A binder for this bacterial short-chain dehydrogenase/reductase has to recognize two kinds of surface at once. The edge of a β-strand offers backbone amides and carbonyls that need hydrogen-bonding partners, while the surrounding helices and loops offer nonpolar patches bordered by charged groups. All structures and binding effects described here are computed, and none has been tested by experiment.

The target sequence: MAQAAIPFLKEGDAIINTGSIVGLVGHPHQIDYASTKGAIHTFTKSLAAYLGEKKIRVNAVLPGPIWTPLIPGTMLKEDLQQFGDATMLGRPGQPEELAPSYVYFASQDGSYSTGSLLEVTGGMPKTS

The starting design, a 64-residue minibinder: SEHRRRLRREATRIIYERITRLTLRRLKRLLNKGRKVASVLFIFLQEDGTWRFYNSKEEFPKVQ

Predicted complex (target, then binder):
């Protein structure tokens, strides 16, 4: 648990959570996904508030659909052909497209960010 | 099926590990250029509700 690691963190350290896995497997169940998403949001904000006096920043990156070599084995061929199509960018992302957000939170560029939830999703519509 | 669920868990783990490696590589470049970076704990909540942790201190023994 993150609490077990807290005694080893110092001023200037950072925690970066990742919780959203929408699109990683192509067909997330809504109940499981909603619980996971809520837990990540609450955990990030609570921990940021708890650690703020120690000047330890806590943020989260919430990815959309991300491509790996294992994705083709996780879904049907028809679903695979549509993987990432629901995003505004019309494609899945690559892990290389997520790393800069983590670097921002971990570096001096992100020194004023704590308690932040950053969606890096290719644009996930929220109106349907 | 249990096989497909296992593949989904493995795909998720691989994504978290690759993001972590790419991030650490970029942070190391910043450190090599004399820029300040935090020591970082990466935390991932997996699909089955379990947590996974990666600590940059174990990857950057000279970062401290």
């Amino acid at each position: 648990m993150a609490q077990a690691a807290i005694p080893f963190l110092k001023e200037g350290d950072a925690i970066i959570n990742t919780g959203s896995i929408v699109g990683l497997v192509g067909h997330p169940h809504q109940i499981d996904y909603a619980s996971t998403k809520g837990a990540i949001h609450t955990f990030t904000k609570s921990l940021a508030a708890y650690l703020g006096e120690k000047k330890i920043r806590v943020n989260a990156v919430l990815p959309g659909p991300i491509w790996t070599p294992l994705i083709p084995g996780t879904m049907l061929k028809e679903d695979l052909q549509q993987f990432g199509d629901a995003t505004m960018l019309g494609r899945p992302g690559q892990p290389e497209e997520l790393a800069p957000s983590y670097v921002y939170f971990a570096s001096q560029d992100g020194s004023y960010s704590t308690g932040s939830l950053l969606e890096v999703t290719g644009g996930m519509p929220k109106t349907s | 099926s249990e096989h497909r669920r296992r593949l989904r868990r493995e795909a998720t783990r691989i994504i978290y590990e690759r993001i972590t490696r790419l991030t650490l590589r970029r942070l190391k470049r910043l450190l090599n250029k004399g820029r300040k970076v935090a020591s970082v704990l990466f935390i991932f909540l997996q699909e089955d509700g379990t947590w996974r942790f990666y600590n940059s201190k174990e990857e950057f023994p000279k970062v401290q």

The binder lays its helix across the target from Gly73 and Leu70 to Val103 and Ala106. Its first strand, with the loop leading into it, pairs with the target strand from Ala14 to Thr18, and its second strand covers the target's N-terminus and Phe43. All mutations are in the binder, and each trial is made on the running best and compared with it.

The first trial is Tyr16Trp, which is predicted to be detrimental to binding. In the binder's helix, tyrosine rests against target Thr18 and Ile21, whereas tryptophan keeps only Thr18. Farther away, binder Lys57 loses its salt bridge to target Asp13 and its hydrogen bond to the backbone of target Phe8. The larger indole may fit poorly enough to shift the binder. The starting design remains the running best.

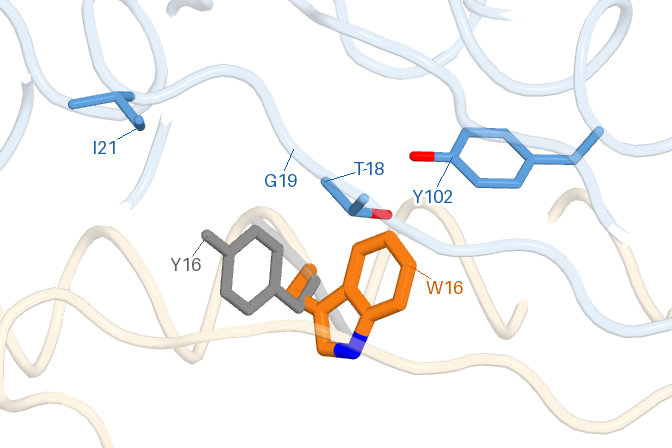
Tyr16Trp beside target Thr18, Gly19, Ile21 and Tyr102, with the old side chain in gray, the new one in orange and target residues in blue. Only one of the repeated predictions is pictured each time, with dashes for its possible hydrogen bonds; some don't hold up in repeat predictions, and the text doesn't count them.

For Phe44Tyr, the predicted direction of binding is upward. Either ring packs from the binder's first strand against target Thr18, and the added hydroxyl has no evident partner. Elsewhere, binder Lys36 gains a backbone hydrogen bond with target Gln108, while binder Lys57 loses its bond to target Phe8. A small adjustment of the pose may be responsible, since the local contacts do not explain the gain. Tyr44 is carried forward.

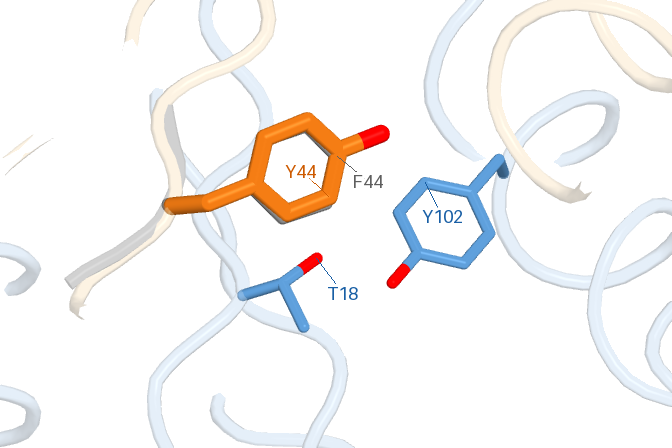
Phe44Tyr with target Thr18 and Tyr102.

The combination Ser39Pro + Ile43Thr + Lys57Arg is expected to strengthen binding. Pro39, just ahead of the first strand, keeps the backbone bond to target Ala14 and adds packing on target Asp13. Thr43 gives up isoleucine's packing on target Ile15, Asn17 and Phe43, but preserves the strand pairing and forms a hydrogen bond to Asn17. Binder Arg57 retains the salt bridge to target Asp13, although it lies near the like charge of target Lys10.

Proline may stiffen the entry to the strand, and threonine combines a strand-favoring branched shape with a hydroxyl suited to its polar neighbor. The credit cannot be divided among the mutations, and all three join the running best.

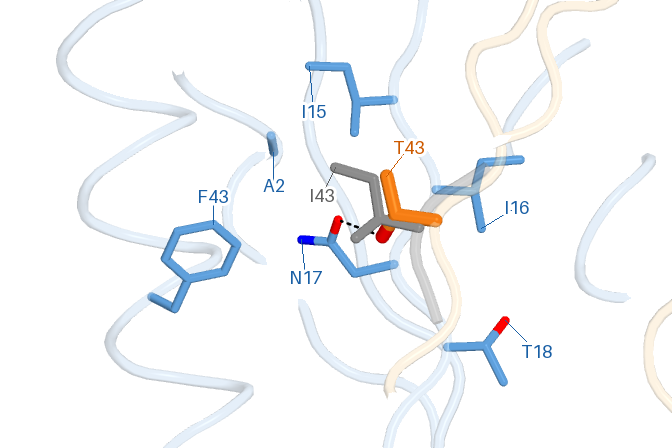
Ile43Thr with target Ala2, Ile15, Ile16, Asn17, Thr18 and Phe43.

In silico, the Ile19Met variant's affinity declines sharply relative to the running best. From the binder's helix, isoleucine touches target Pro95, Leu98 and Tyr102, while methionine reaches only Leu98. Binder Ile15 and Tyr16 also lose some packing. The two side chains are similarly nonpolar, so this hollow appears to select for shape, favoring a compact branch over a flexible chain.

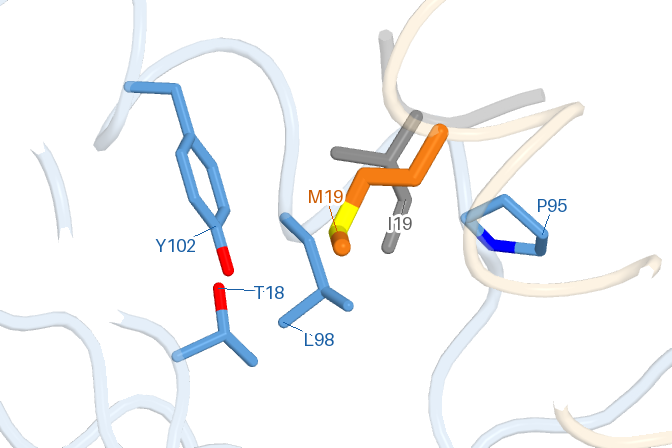
Ile19Met with target Thr18, Pro95, Leu98 and Tyr102.

The modeled reading of Thr12Ala + Arg18Glu + Ala38Ser is probably no real difference in affinity. In the helix, Ala12 still touches target Ile21, and Glu18 stays on target Pro95 but forfeits the salt bridge to Glu96. In the loop, Ser38 adds a hydrogen bond to the backbone of target Gly12 and packs on Asp13. Either the salt bridge is worth little or the new contacts offset its loss. The running best is unchanged.

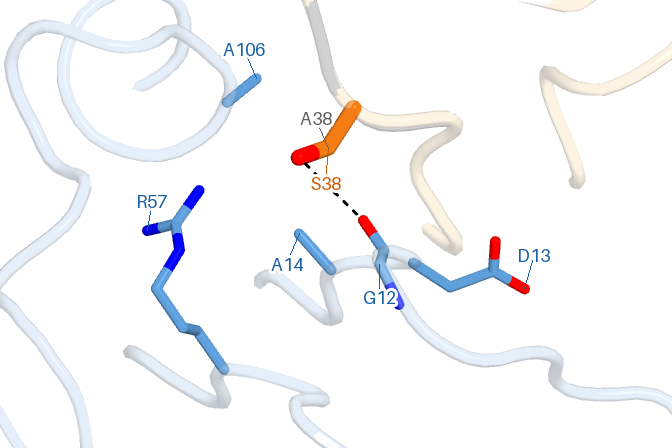
Ala38Ser with target Gly12, Asp13, Ala14, Arg57 and Ala106.

For binding to the target, Arg8Gly + Leu22Ile + Ala38Pro is predicted to be about neutral. Glycine removes the helix's hydrogen bonds from position 8 to target His27 and the Thr74 backbone. Ile22 keeps leucine's contacts with target Pro95 and Glu96 and adds Ala99. Pro38, which has no amide hydrogen, loses the backbone bond to target Ala106. These polar contacts seem dispensable here, although extra packing may conceal their cost. None of the mutations is kept.

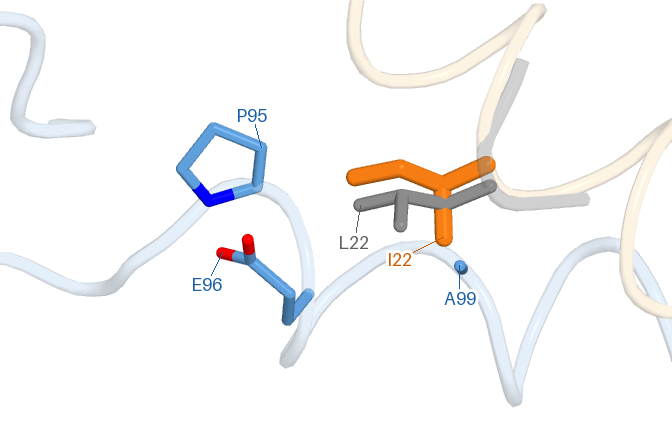
Leu22Ile with target Pro95, Glu96 and Ala99.

With Trp51Tyr, predicted binding moves steeply downward. Tryptophan in the binder's second strand spans target Met1, Ile40 and Phe43, whereas tyrosine only grazes Met1. An aromatic ring as such is apparently not enough, and the broad indole seems to be what bridges these nonpolar side chains.

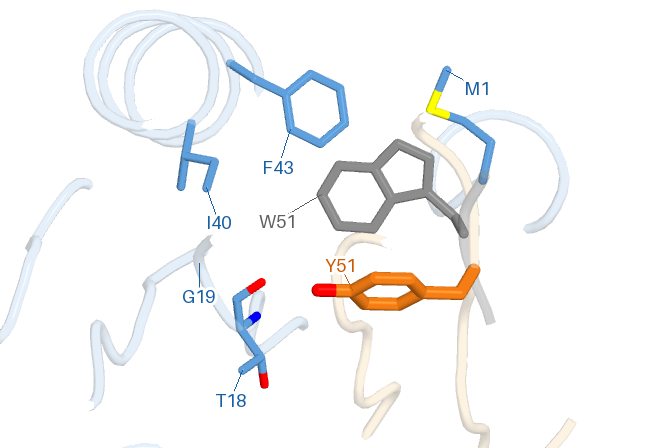
Trp51Tyr with target Met1, Thr18, Gly19, Ile40 and Phe43.

The expectation for Ile15Gln is that it weakens binding. This helix position packs on target Leu24, Ile66 and Thr68. Glutamine keeps Ile66 and Thr68 and even hydrogen-bonds to the Ile66 backbone, but it loses Leu24. The new bond probably cannot repay the lost packing and the cost of taking an amide out of water.

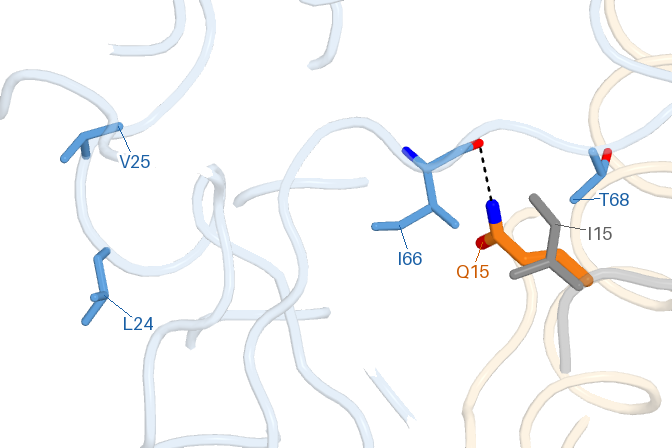
Ile15Gln with target Leu24, Val25, Ile66 and Thr68.

The computed affinity of the Leu27Arg variant falls far below that of the running best. Leucine, toward the end of the binder's helix, covers target Val103 and Ala106, while arginine hardly meets Val103 and leaves Ala106. These side chains offer nothing to a positive charge, so the likely result is a poorly covered patch, for which new packing by binder Val37 does not compensate.

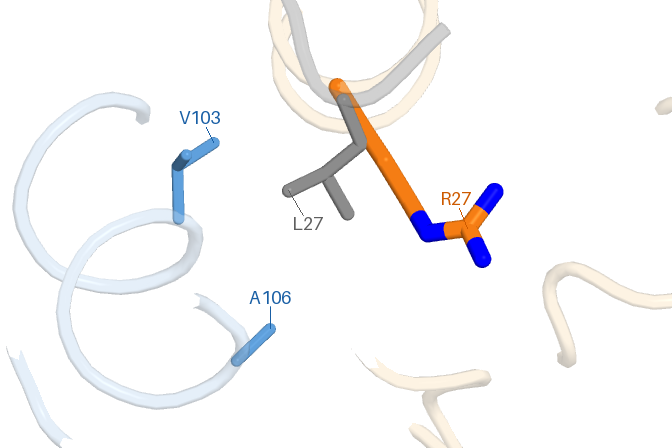
Leu27Arg with target Val103 and Ala106.

Arg18Trp reads, in the model, as a probable loss in affinity. The indole keeps target Pro95 and adds Thr68 and Pro69, but the salt bridge to Glu96 disappears, and binder Ile15 comes away from target Ile66. Glutamate also broke that bridge, in a combination with no net penalty, so the trouble may be bulk that disturbs the neighboring packing.

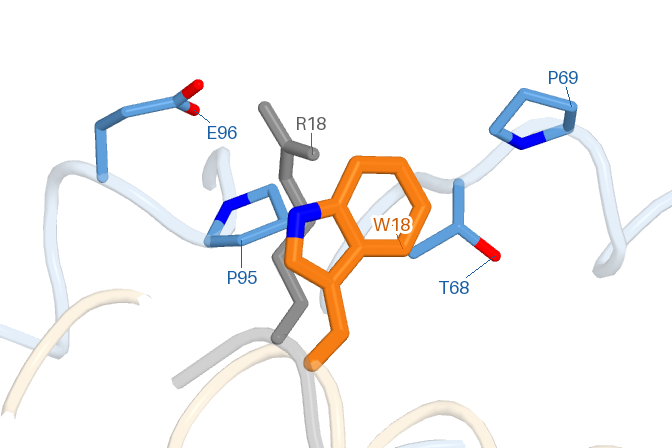
Arg18Trp with target Thr68, Pro69, Pro95 and Glu96.

For binding to the target, Arg18Glu + Leu22Arg + Thr43Ser is predicted to be strongly detrimental. The salt bridge to target Glu96 passes from position 18 to Arg22, one helical turn along, which still packs on target Pro95. Ser43 retains threonine's hydrogen bonds to the target strand. With so much preserved, the contacts explain little. A charge at position 22 and the loss of branching at 43 are both possible causes.

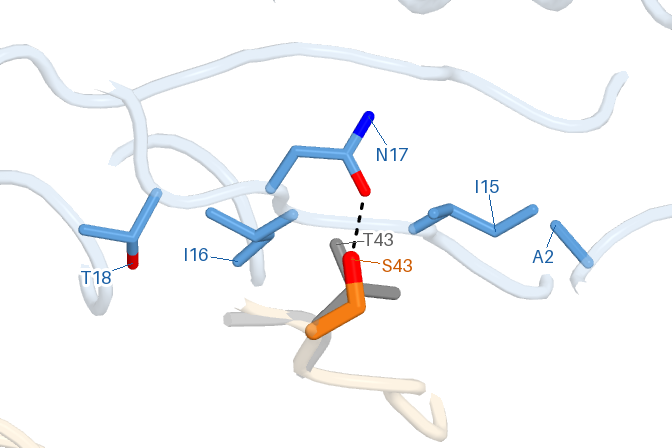
Thr43Ser with target Ala2, Ile15, Ile16, Asn17 and Thr18.

The predicted direction for Ile19Val + Leu22Arg + Leu30Ile is sharply downward. The variant has no reliable bound structure, so its new contacts cannot be described. In the running best, Ile19 and Leu22 together cover the target helix around Pro95, while Leu30 only brushes target Val103 and Ser107. Shrinking one packing residue and charging its neighbor could undo that patch, but no single mutation can be blamed.

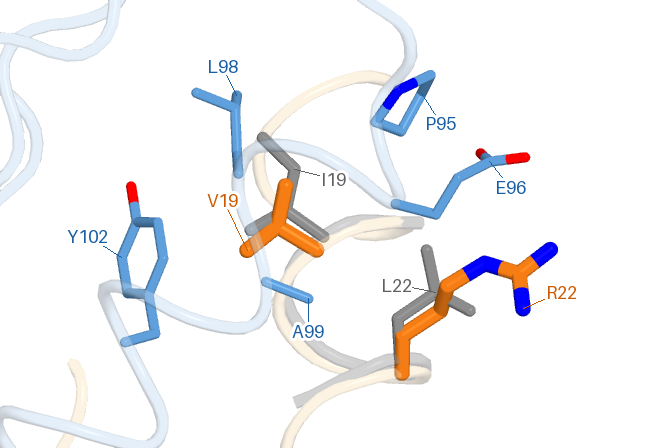
Ile19Val + Leu22Arg with target Pro95, Glu96, Leu98, Ala99 and Tyr102.

Leu30Val + Lys36Asn + Phe42Val is expected to weaken binding greatly. Val30 loses what little contact leucine had, and Asn36 keeps the loop's backbone bond to target Gln108. In the first strand, Val42 still touches target Tyr102 and adds Ile16, but binder Leu45 loses its backbone pairing with target Thr18. Removing the phenyl ring may loosen the strand's support, although the other mutations could contribute.

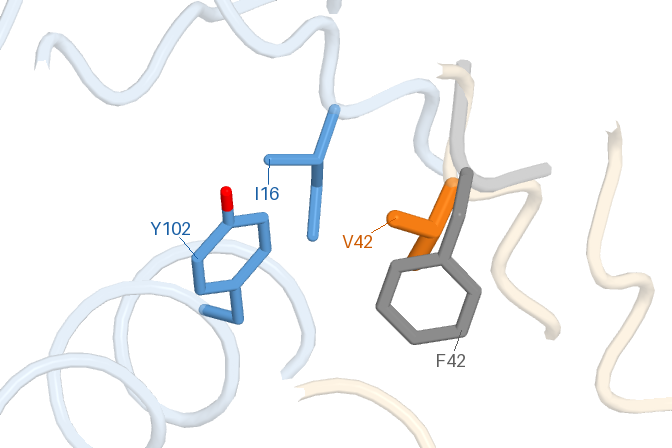
Phe42Val with target Ile16 and Tyr102.

In silico, the Leu22Gly variant's affinity declines relative to the running best. Leucine's packing on target Pro95 and Glu96 gives way to faint contact with Glu96 and Ala99. Glycine leaves this surface uncovered and also tends to destabilize a helix. Together with the tolerated isoleucine, this suggests that position 22 needs a substantial aliphatic side chain.

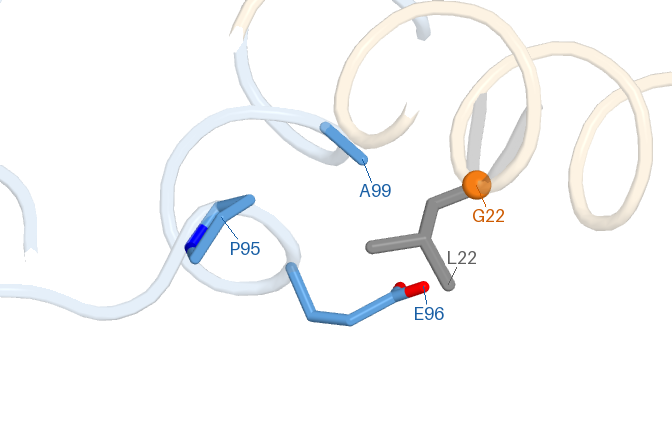
Leu22Gly with target Pro95, Glu96 and Ala99.

The modeled verdict on Arg18Glu + Leu27Met + Lys36Arg is probably no real change in affinity. Glu18 again stays on target Pro95 without a salt bridge. Met27 releases target Val103 but keeps Ala106, and Arg36 preserves the backbone bond to target Gln108. Methionine presumably passes at position 27, where arginine did not, because it remains nonpolar. The running best stays in place.

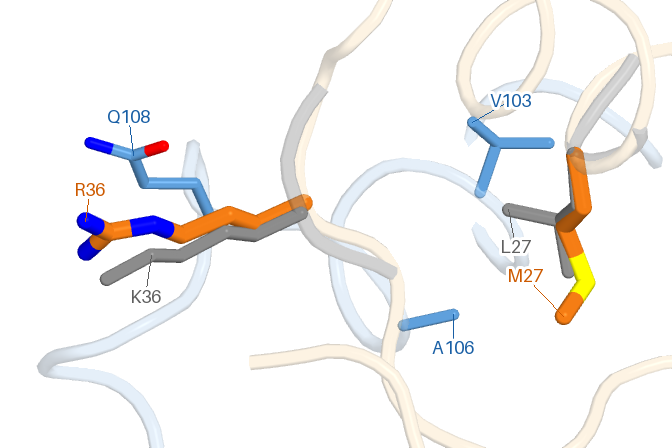
Leu27Met + Lys36Arg with target Val103, Ala106 and Gln108.

For binding to the target, Lys36Phe is predicted to be severely detrimental, and no dependable pose emerges. Lysine's contact with target Gln108 is made through the backbone, so it does not explain why the side chain matters. Since arginine is tolerated, this binder loop may prefer a flexible, well-solvated residue to an aromatic one.

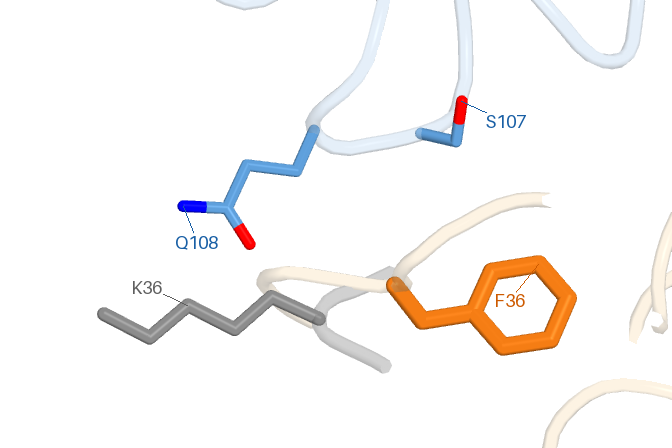
Lys36Phe with target Ser107 and Gln108.

With Trp51Asn, the predicted trend in binding is downward. Asparagine keeps contact with target Met1 but abandons Ile40 and Phe43, again suggesting that the indole's reach is what counts. The penalty is smaller than with tyrosine, a difference that the contacts leave unexplained.

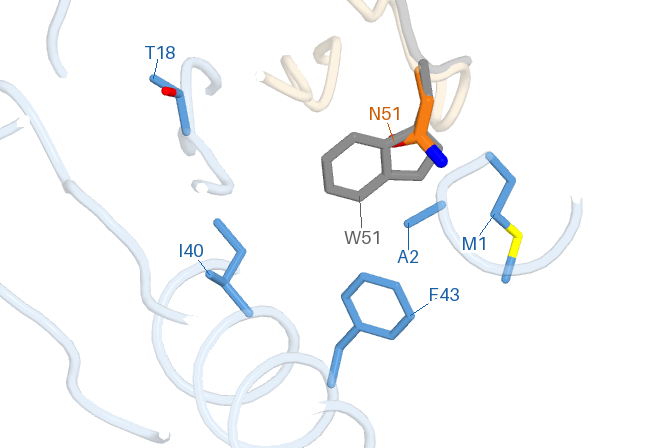
Trp51Asn with target Met1, Ala2, Thr18, Ile40 and Phe43.

The expectation for Lys36Asn + Phe42Trp + Thr43Leu is much weaker binding. Asn36 touches target Gln108 without the backbone bond, and Trp42 stays on target Tyr102. Leu43 packs on target Ile15 but loses both the hydrogen bond to Asn17 and the backbone pairing with Ile16 and Thr18. The starting isoleucine supported that pairing, so nonpolar character alone is an unlikely cause. Leucine's shape or the larger ring next door may push the strands apart.

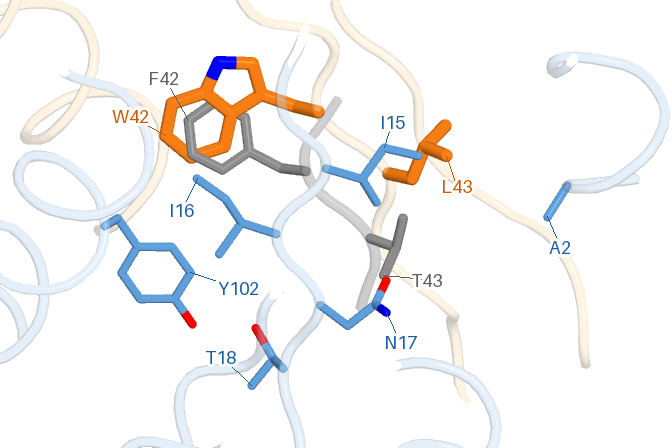
Phe42Trp + Thr43Leu with target Ala2, Ile15, Ile16, Asn17, Thr18 and Tyr102.

In silico, the Ala38Glu variant's affinity declines relative to the running best. The loop keeps its backbone bond to target Ala106, and glutamate adds contact with target Gly12, so no lost interaction accounts for the result. The carboxylate may be unwelcome near target Asp13, where the small, uncharged serine and proline were tolerated in combinations.

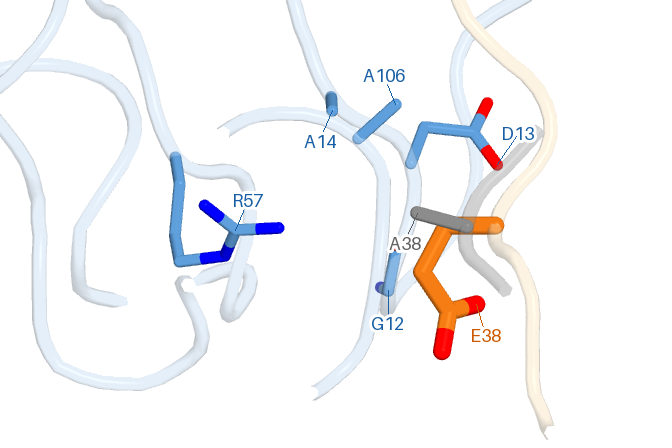
Ala38Glu with target Gly12, Asp13, Ala14, Arg57 and Ala106.

The best design overall carries Ser39Pro + Ile43Thr + Phe44Tyr + Lys57Arg. It is predicted to bind far better than the starting design, and its interface is modeled with confidence.

The final sequence: SEHRRRLRREATRIIYERITRLTLRRLKRLLNKGRKVAPVLFTYLQEDGTWRFYNSREEFPKVQ

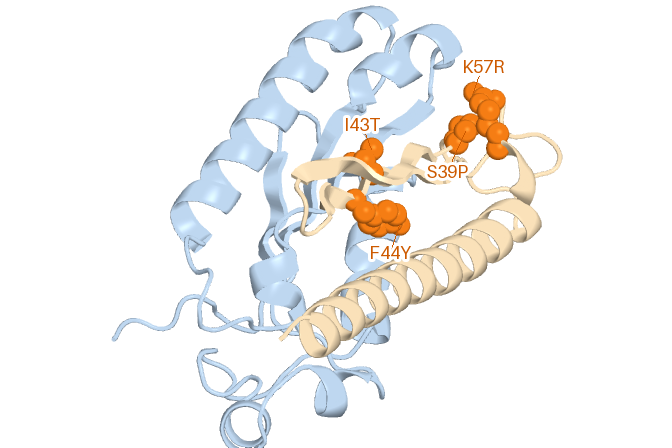
The final complex, with the target in pale blue, the binder in pale orange and side chains that differ from the start as orange spheres.

The predictions favor a binder that pairs with the target strand from Ala14 to Thr18 and surrounds that pairing with closely fitted nonpolar side chains. Along the binder's helix, this means isoleucine at 15 against target Leu24 and Ile66, tyrosine rather than tryptophan at 16, and isoleucine at 19 among target Pro95, Leu98 and Tyr102. Position 22 suits leucine or isoleucine, and 27 suits leucine or possibly methionine. In the strands, the preferred rings are tyrosine at 44, tryptophan at 51 and, on less direct evidence, phenylalanine at 42. Pro39, Thr43 and Arg57 are favored as a set, with the threonine hydrogen-bonded to target Asn17.

The polar contacts of binder Arg8 and Arg18 appear more negotiable, though their removal is tolerated only in tested combinations. The models argue against polar or charged residues at 15 and 27, glycine at 22, smaller side chains at 51, bulky aromatics at 18 and 36, and glutamate at 38. On this surface, a new hydrogen bond is not expected to rescue a side chain that fits its nonpolar neighbors poorly.